# Reading a minibinder interface with a Fusarium RanBP2-type domain protein

The starting design is a helical minibinder of 76 residues, set against the loops and short strands of a RanBP2-type domain-containing protein from Fusarium. The target sequence may represent just one domain of that protein.

Target: MPKPAPTTTIRDDHKYWKCKQSFVGGRTCNEKNEMSEKQCPSCGSKRDVEDEALDVYMRKIGTLFKTDTTNGTEWWHHGPSPVDPLNDLSAIK

Starting design: SNEYDNFDEYELIEALHRIFKKVAAENAGKSPEEVAKEMIKGMRAAGMSTATMKRGVEYMKGRKPKAIVDLIDKML

The predicted pose of the binder on its target:
């Protein structure tokens, strides 16, 4: 089954990320951060592989697949965009 | 160093995440020193040479808990 190609393009609905840093004992940070924050303010971890892409409703829309340690480039897998449950005013014309 | 150690960057990163998650889950309540020792054992068991483990430490800086990474760095 083909996998979607990862992308360096930040999709318009990709507004936040969730830190998936593991702690001893198996707990995960799970702090939700604005995309402008490249380092989690709660645990100090740089945004890294397995961290999650989130939309404005904090729904998971993707995962950080790969990072290039030389230049800091991030490659994301994005899943299907969730449909806004209440309305889509931009679609009313 | 082990000449058969052909970890490329992707394989190294993937292995480090897998090993660290396992070590972190299995060593609740242990000191950072004990966790660092278990991490080194896991990296060695995965076939990493000392040179590769040092590359792994450089990747883990700023990404995994600092107390543990610094101890691994010191122990290598």
């Amino acid at each position: 089954m083909p996998k979607p190609a990862p992308t360096t393009t930040i999709r318009d609905d990709h507004k936040y990320w969730k830190c998936k840093q593991s702690f001893v004992g198996g707990r995960t940070c799970n702090e939700k951060n604005e995309m402008s924050e490249k380092q989690c303010p709660s645990c100090g971890s740089k945004r890294d592989v397995e961290d999650e892409a989130l939309d404005v409703y904090m729904r998971k829309i993707g995962t950080l697949f790969k990072t290039d340690t030389t230049n800091g480039t991030e490659w994301w897998h994005h899943g299907p965009s969730p449909v806004d449950p209440l309305n889509d005013l931009s679609a009313i014309k | 160093s082990n000449e058969y150690d052909n970890f490329d960057e992707y394989e190294l990163i993937e292995a480090l995440h897998r090993i660290f998650k396992k070590v972190a889950a299995e060593n609740a309540g242990k000191s950072p020193e004990e966790v660092a020792k278990e991490m080194i054992k896991g990296m060695r068991a995965a076939g990493m040479s000392t040179a590769t483990m040092k590359r792994g430490v450089e990747y883990m800086k700023g990404r995994k808990p600092k107390a543990i990474v610094d101890l691994i760095d010191k122990m290598l």

Every structure and binding effect described here is inferred by computation, not observed in an experiment.

The binder's first helix supplies much of the interface. At one end, its Glu9 hydrogen-bonds to target Thr69 and its Tyr10 rests on target Phe65. In the middle, binder Ile13 and His17 lie against target Val49, and binder Lys21 forms a salt bridge with target Glu50. Further along, binder Phe20 and Ala24 meet the target loop running from Gln21 to Gly26, as does Val35 from the second helix. Binder Tyr59 in the third helix, with Gly62 and Arg63 in the following loop, engages the target around Lys46 and Asp48.

Each trial makes one or more replacements in the best design so far, initially the starting design.

## Trial 1: proline 65 to valine

Put simply, changing proline 65 to valine is predicted to make this binder stick much less tightly. Binder Pro65 sits in a loop and only grazes target Gln21, yet the variant cannot be placed reliably on the target. Proline restricts the backbone, so it may hold the neighboring loop residues in position. Pro65 stays.

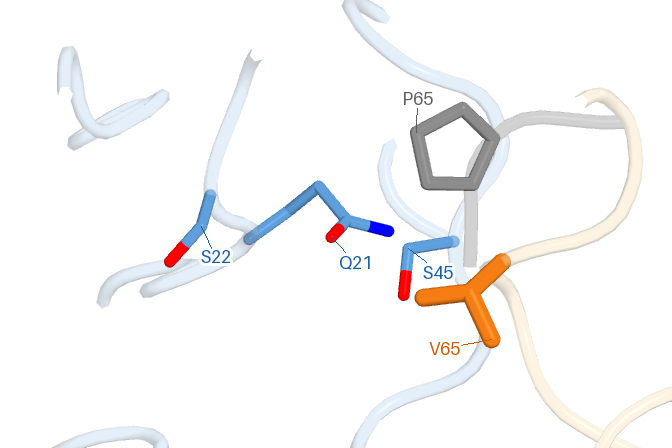
Proline 65 to valine is overlaid on the earlier pose, with the old side chain gray, the new one orange, and target Gln21, Ser22 and Ser45 blue. Throughout, dashed lines are the polar contacts of just the one model drawn; the text counts only contacts that most of the models share.

## Trial 2: histidine 17 to asparagine, alanine 25 to proline

With these two replacements, the modelled grip on the target loosens sharply. Binder His17 hydrogen-bonds to target Asp48 and lies against Asp48 and Val49, while binder Ala25 skims target Gly25 and Gly26. The variant has no dependable bound arrangement. Asparagine may reach less well, and proline may distort the first helix, but the effects cannot be separated. Neither is kept.

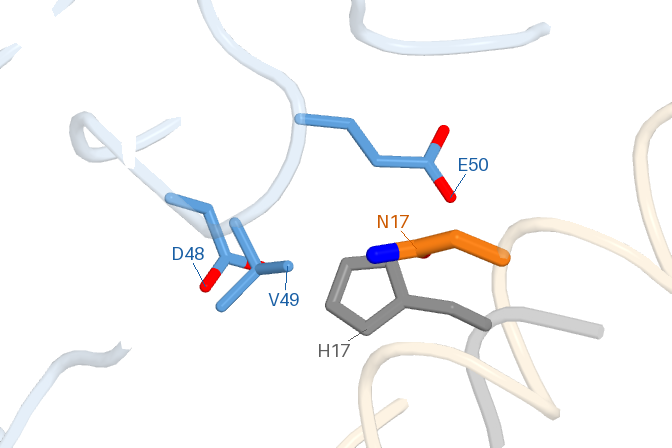
Histidine 17 to asparagine is shown with target Asp48, Val49 and Glu50.

## Trial 3: arginine 63 to leucine

The binder with arginine 63 changed to leucine is expected to fall far short of the best design so far. Binder Arg63 leans on target Lys46 and forms a salt bridge with Asp48, while its backbone hydrogen-bonds to target Gln21 and Ser45. Leucine removes a positive charge near Lys46 but cannot pair with Asp48, probably the greater loss. The variant's placement is uncertain, and Arg63 stays.

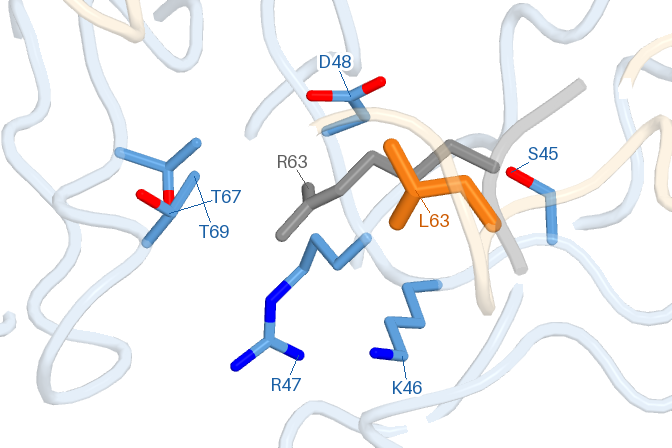
Arginine 63 to leucine is overlaid on the earlier pose, among target residues including Lys46, Arg47 and Asp48.

## Trial 4: glutamate 9 to leucine, lysine 64 to glycine

Against the best design so far, this variant loses heavily on predicted affinity. Binder Glu9, although near the like charge of target Asp68, hydrogen-bonds to the backbone and side chain of target Thr69, which a leucine side chain cannot do. Binder Lys64 only brushes target Gln21, but glycine could slacken its loop. No clear binding mode emerges, either change may be responsible, and both are dropped.

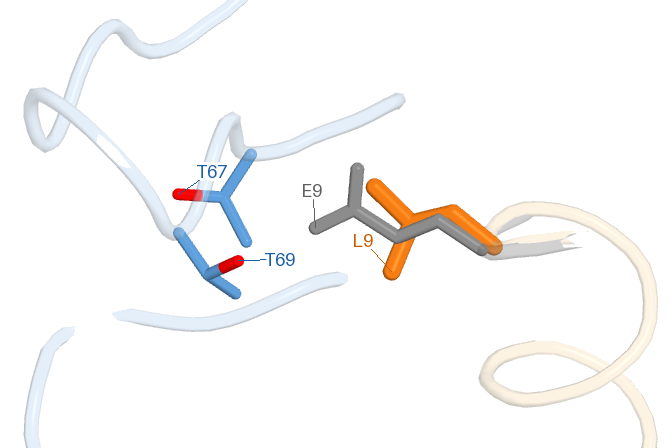
Glutamate 9 to leucine is overlaid on the earlier pose beside target Thr67 and Thr69.

## Trial 5: asparagine 27 to leucine

The asparagine 27 to leucine variant is predicted to bind far more weakly than the best design so far. Binder Asn27, in the loop after the first helix, makes only glancing contact with target Val24, and the variant has no trustworthy position. The contacts do not explain so large a loss. Asn27 stays.

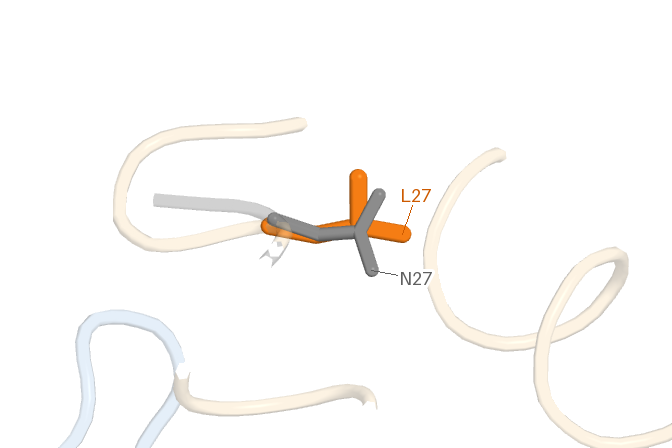
Asparagine 27 to leucine is overlaid on the earlier pose, with no target residue near enough to draw.

## Trial 6: alanine 24 to glutamine, glutamate 38 to aspartate

For the binder carrying this pair, computed association is strongly disfavored relative to the best design so far. Binder Ala24 makes a backbone-to-backbone hydrogen bond with target Gly25, whereas Glu38, in the binder's second helix, has no lasting target contact. How the variant sits is unresolved. Glutamine may fit poorly so near the target loop, or aspartate may weaken its helix. Neither is kept.

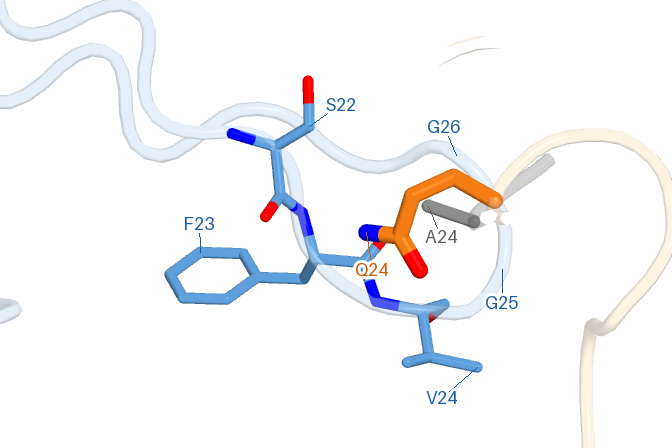
Alanine 24 to glutamine is overlaid on the earlier pose beside target Ser22 through Gly26.

## Trial 7: lysine 61 to glutamate

In short, changing lysine 61 to glutamate is predicted to make the binder hold on far less tightly. This binder loop residue just reaches target Lys46, so a negative charge might look attractive. The variant nevertheless lacks a convincing pose, and that faint contact does not account for the result. Lys61 stays.

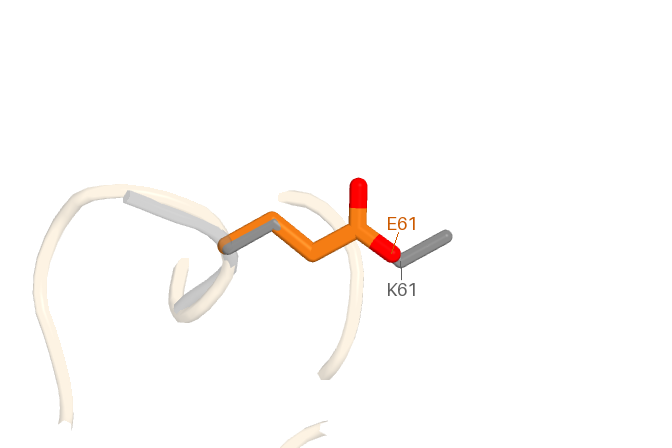
Lysine 61 to glutamate is overlaid on the earlier pose, with no target residue within drawing range.

## Trial 8: glutamate 9 to glycine

The modelled grip of the glutamate 9 to glycine variant loosens greatly. Without a side chain, binder position 9 cannot reach target Thr69 as glutamate does, and glycine also tends to destabilize helices. Both may contribute to the variant's ill-defined placement. The replacement is dropped.

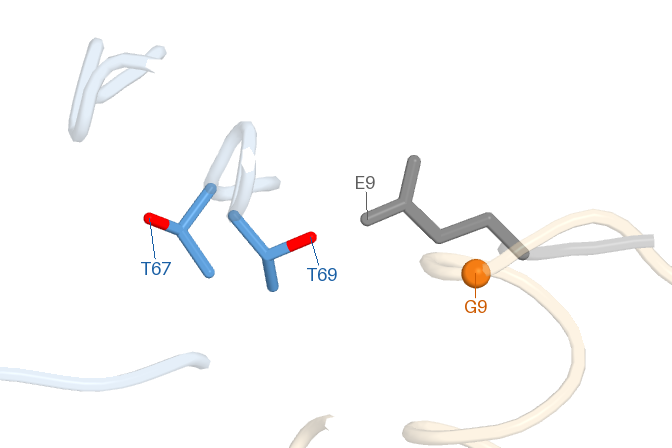
Glutamate 9 to glycine is overlaid on the earlier pose beside target Thr67 and Thr69.

## Trial 9: glutamate 9 to phenylalanine

The binder with glutamate 9 changed to phenylalanine underperforms the best design so far in predicted binding, though less severely than with glycine. Again, no pose is reliable. The ring may offer some packing, but it cannot reproduce the hydrogen bonds to target Thr69. Leucine and glycine share that limitation, suggesting that these bonds outweigh any repulsion from target Asp68. Glu9 stays.

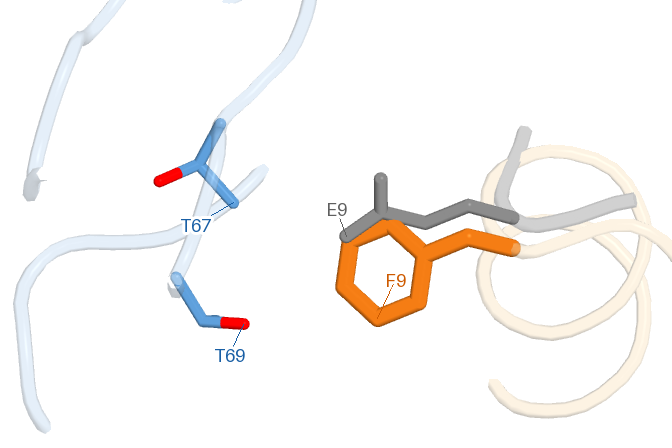
Glutamate 9 to phenylalanine is shown with target Thr67 and Thr69.

## Trial 10: alanine 24 to leucine, glycine 62 to tryptophan

Against the best design so far, this pair loses by a wide margin on computed affinity. Both original residues hydrogen-bond backbone to backbone, binder Ala24 with target Gly25 and binder Gly62 with target Lys46. Added bulk could obstruct either close approach, but the variant's arrangement is too uncertain to say which. Both are discarded.

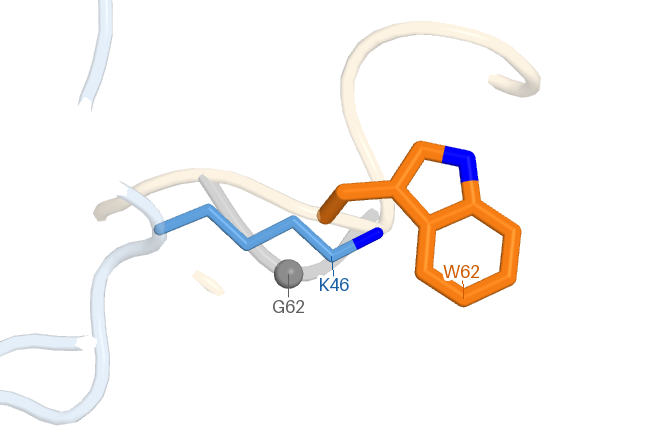
Glycine 62 to tryptophan is overlaid on the earlier pose beside target Lys46.

## Trial 11: glycine 62 to arginine

The glycine 62 to arginine variant is expected to bind much more weakly than the best design so far. Changing this binder position alone is enough to leave the complex poorly defined. Glycine may permit a loop shape that presents the backbone to target Lys46, and arginine also brings a like charge near that lysine. Gly62 stays.

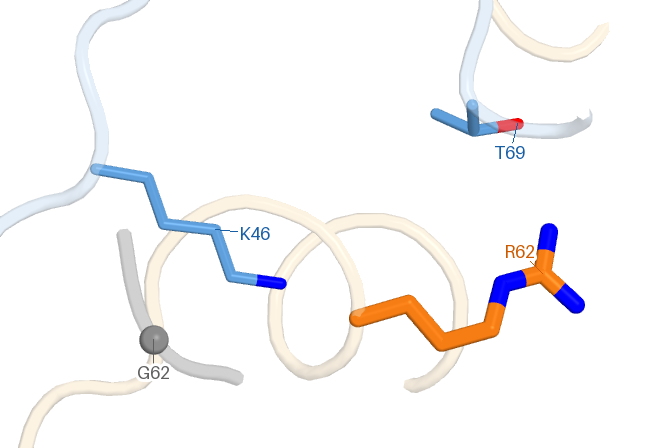
Glycine 62 to arginine is overlaid on the earlier pose with target Lys46 and Thr69.

## Trial 12: alanine 24 to lysine, glycine 62 to tyrosine

For the binder carrying these replacements, predicted association is heavily disfavored relative to the best design so far. Large side chains again occupy the sites that bond to the backbones of target Gly25 and Lys46, and no credible pose results. Losing binder Gly62 may be sufficient, so this says little about lysine at position 24. Neither is kept.

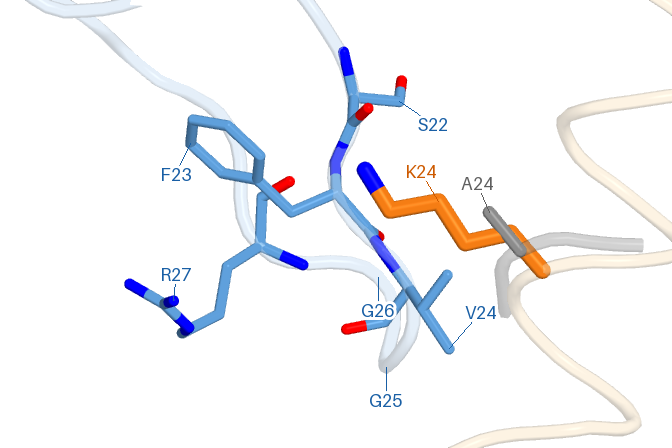
Alanine 24 to lysine is overlaid on the earlier pose beside target Ser22 through Arg27.

## Trial 13: isoleucine 13 to lysine

Put simply, changing isoleucine 13 to lysine makes the modelled binder stick far less tightly. Binder Ile13 rests on target Val49, while the variant finds no settled position. A plausible cost is partly burying a positive charge beside that nonpolar side chain. The lysine is dropped.

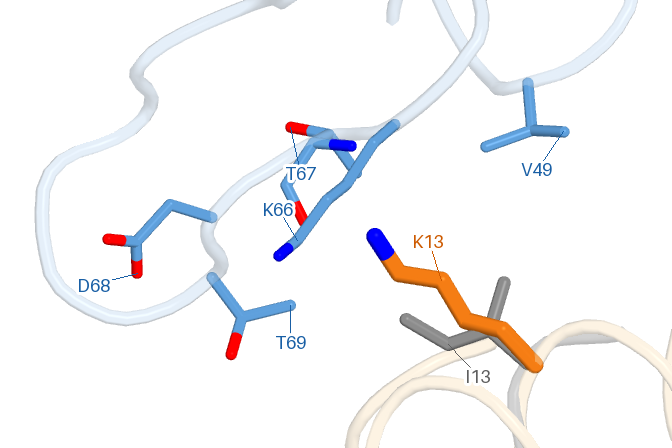
Isoleucine 13 to lysine is overlaid on the earlier pose with target Val49 and Lys66 through Thr69.

## Trial 14: phenylalanine 20 to tryptophan

The predicted grip of the phenylalanine 20 to tryptophan variant tightens. Binder Phe20 simply lies against target Ser22, whereas Trp20 hydrogen-bonds to target Gln21 and the backbone of Ser22. Tryptophan remains aromatic but adds a ring NH, which probably suits this polar stretch of loop. Trp20 is carried forward.

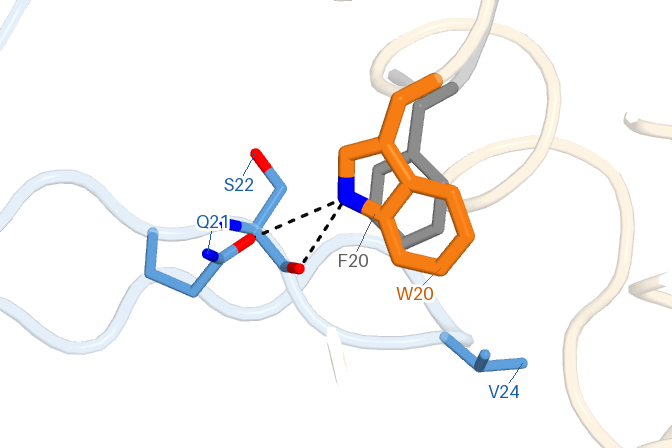
Phenylalanine 20 to tryptophan is shown with target Gln21, Ser22 and Val24.

## Trial 15: isoleucine 13 to glutamine, alanine 24 to valine

The binder with both replacements is predicted to outbind the best design so far. In the Trp20 design, binder Ile13 sits against target Thr67. Gln13 contacts target Lys66 and Thr67 and hydrogen-bonds to the latter's backbone, offering polarity without lysine's charge. Binder Val24 keeps the backbone bond to target Gly25 and adds packing against target Ser22, Phe23 and Val24, where a compact nonpolar group seems to fit.

Elsewhere, binder Arg63 gains a hydrogen bond to the backbone of target Arg47, and binder Tyr59 loses its packing against target Thr69. Neither replacement can be credited alone, and both are carried forward.

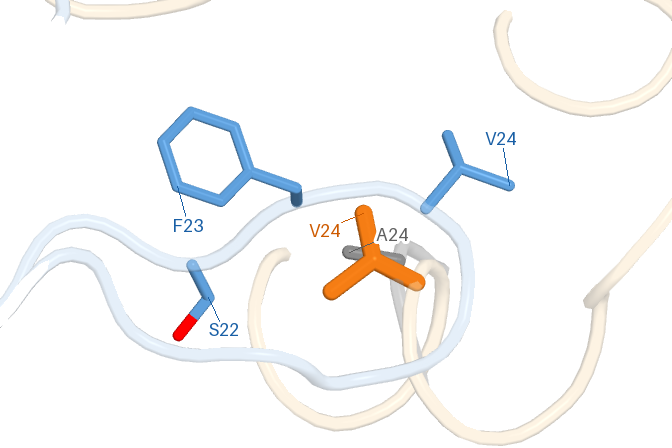
Alanine 24 to valine is shown with target Ser22, Phe23 and Val24.

## Trial 16: glutamate 14 to serine

Against the best design so far, the glutamate 14 to serine variant wins on predicted affinity. Glu14, in the binder's first helix, scarcely reaches target Val49, and Ser14 makes no persistent target contact. Direct contacts do not explain the gain, although removing negative charge may help near target Asp48 and Glu50. Ser14 is carried forward.

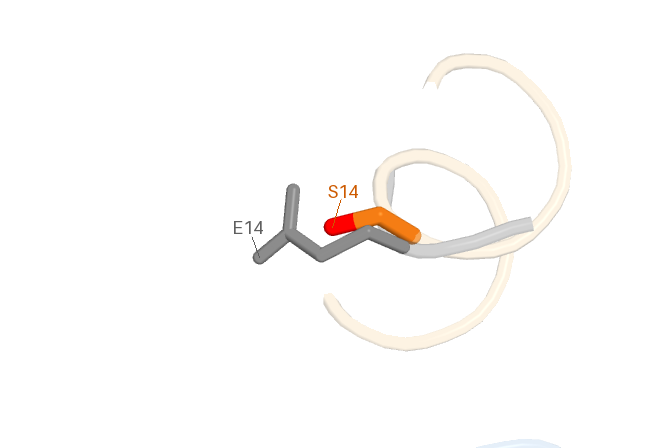
Glutamate 14 to serine is shown, with no target residue close enough to draw.

## Trial 17: valine 24 to tyrosine, glycine 62 to serine

This variant is expected to bind more weakly than the best design so far. Binder Tyr24 still lies against target Ser22, Phe23 and Val24, but lacks the backbone bonds that valine now makes to target Gly25 and Gly26. Binder Trp20 also loses its hydrogen bonds. Binder Ser62 keeps the backbone bond to target Lys46 and adds packing there. The pattern suggests that tyrosine pushes the target loop away, though a cost from serine cannot be excluded. Neither is kept.

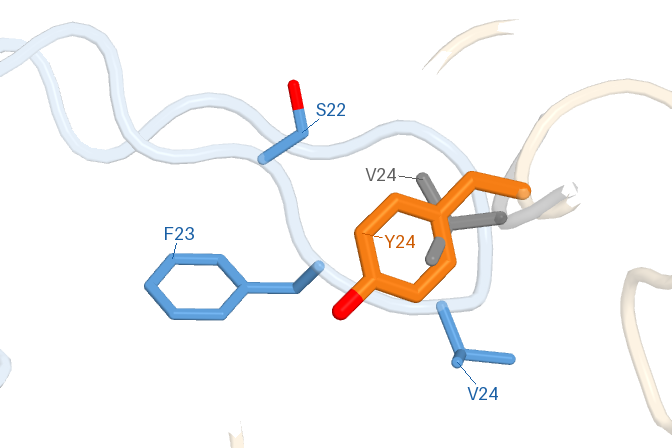
Valine 24 to tyrosine is shown with target Ser22, Phe23 and Val24.

## The best design overall

The best design comes from trial 16 and is predicted to bind far better than the start. It combines isoleucine 13 to glutamine, glutamate 14 to serine, phenylalanine 20 to tryptophan and alanine 24 to valine, and its interface is modelled with confidence.

Final design: SNEYDNFDEYELQSALHRIWKKVVAENAGKSPEEVAKEMIKGMRAAGMSTATMKRGVEYMKGRKPKAIVDLIDKML

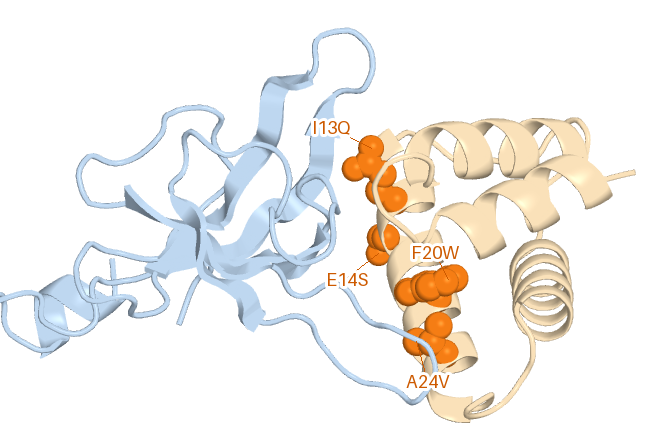
The whole final complex shows the target in pale blue and the binder in pale orange, with side chains that differ from the start as orange spheres.

## What this target wants from a binder

The predictions favor a first helix that combines close packing with hydrogen bonds to the target's backbone. That means glutamate at binder position 9 for target Thr69, tryptophan at 20 for target Gln21 and Ser22, and serine rather than glutamate at 14. Neutral glutamine at 13 and compact valine at 24 are favored as a pair. Binder Tyr10 and Val35 add nonpolar packing, and binder His17 hydrogen-bonds to the backbone of target Val49, though none of these is tested alone.

The predictions also favor preserving the binder's loop after the third helix: glycine at 62 against target Lys46, arginine at 63 along target Ser45 to Asp48, and proline at 65, which now rests on target Phe23. In the final model, target Asp48 takes a hydrogen bond from binder Tyr59 and forms a salt bridge with binder Lys64.

They disfavor losing the polar side chain at binder position 9, placing lysine at 13, and probably placing long or bulky side chains at 24 or 62. Even lightly touching binder residues such as Asn27 and Lys61 call for caution, since the replacements tried there carry large predicted costs.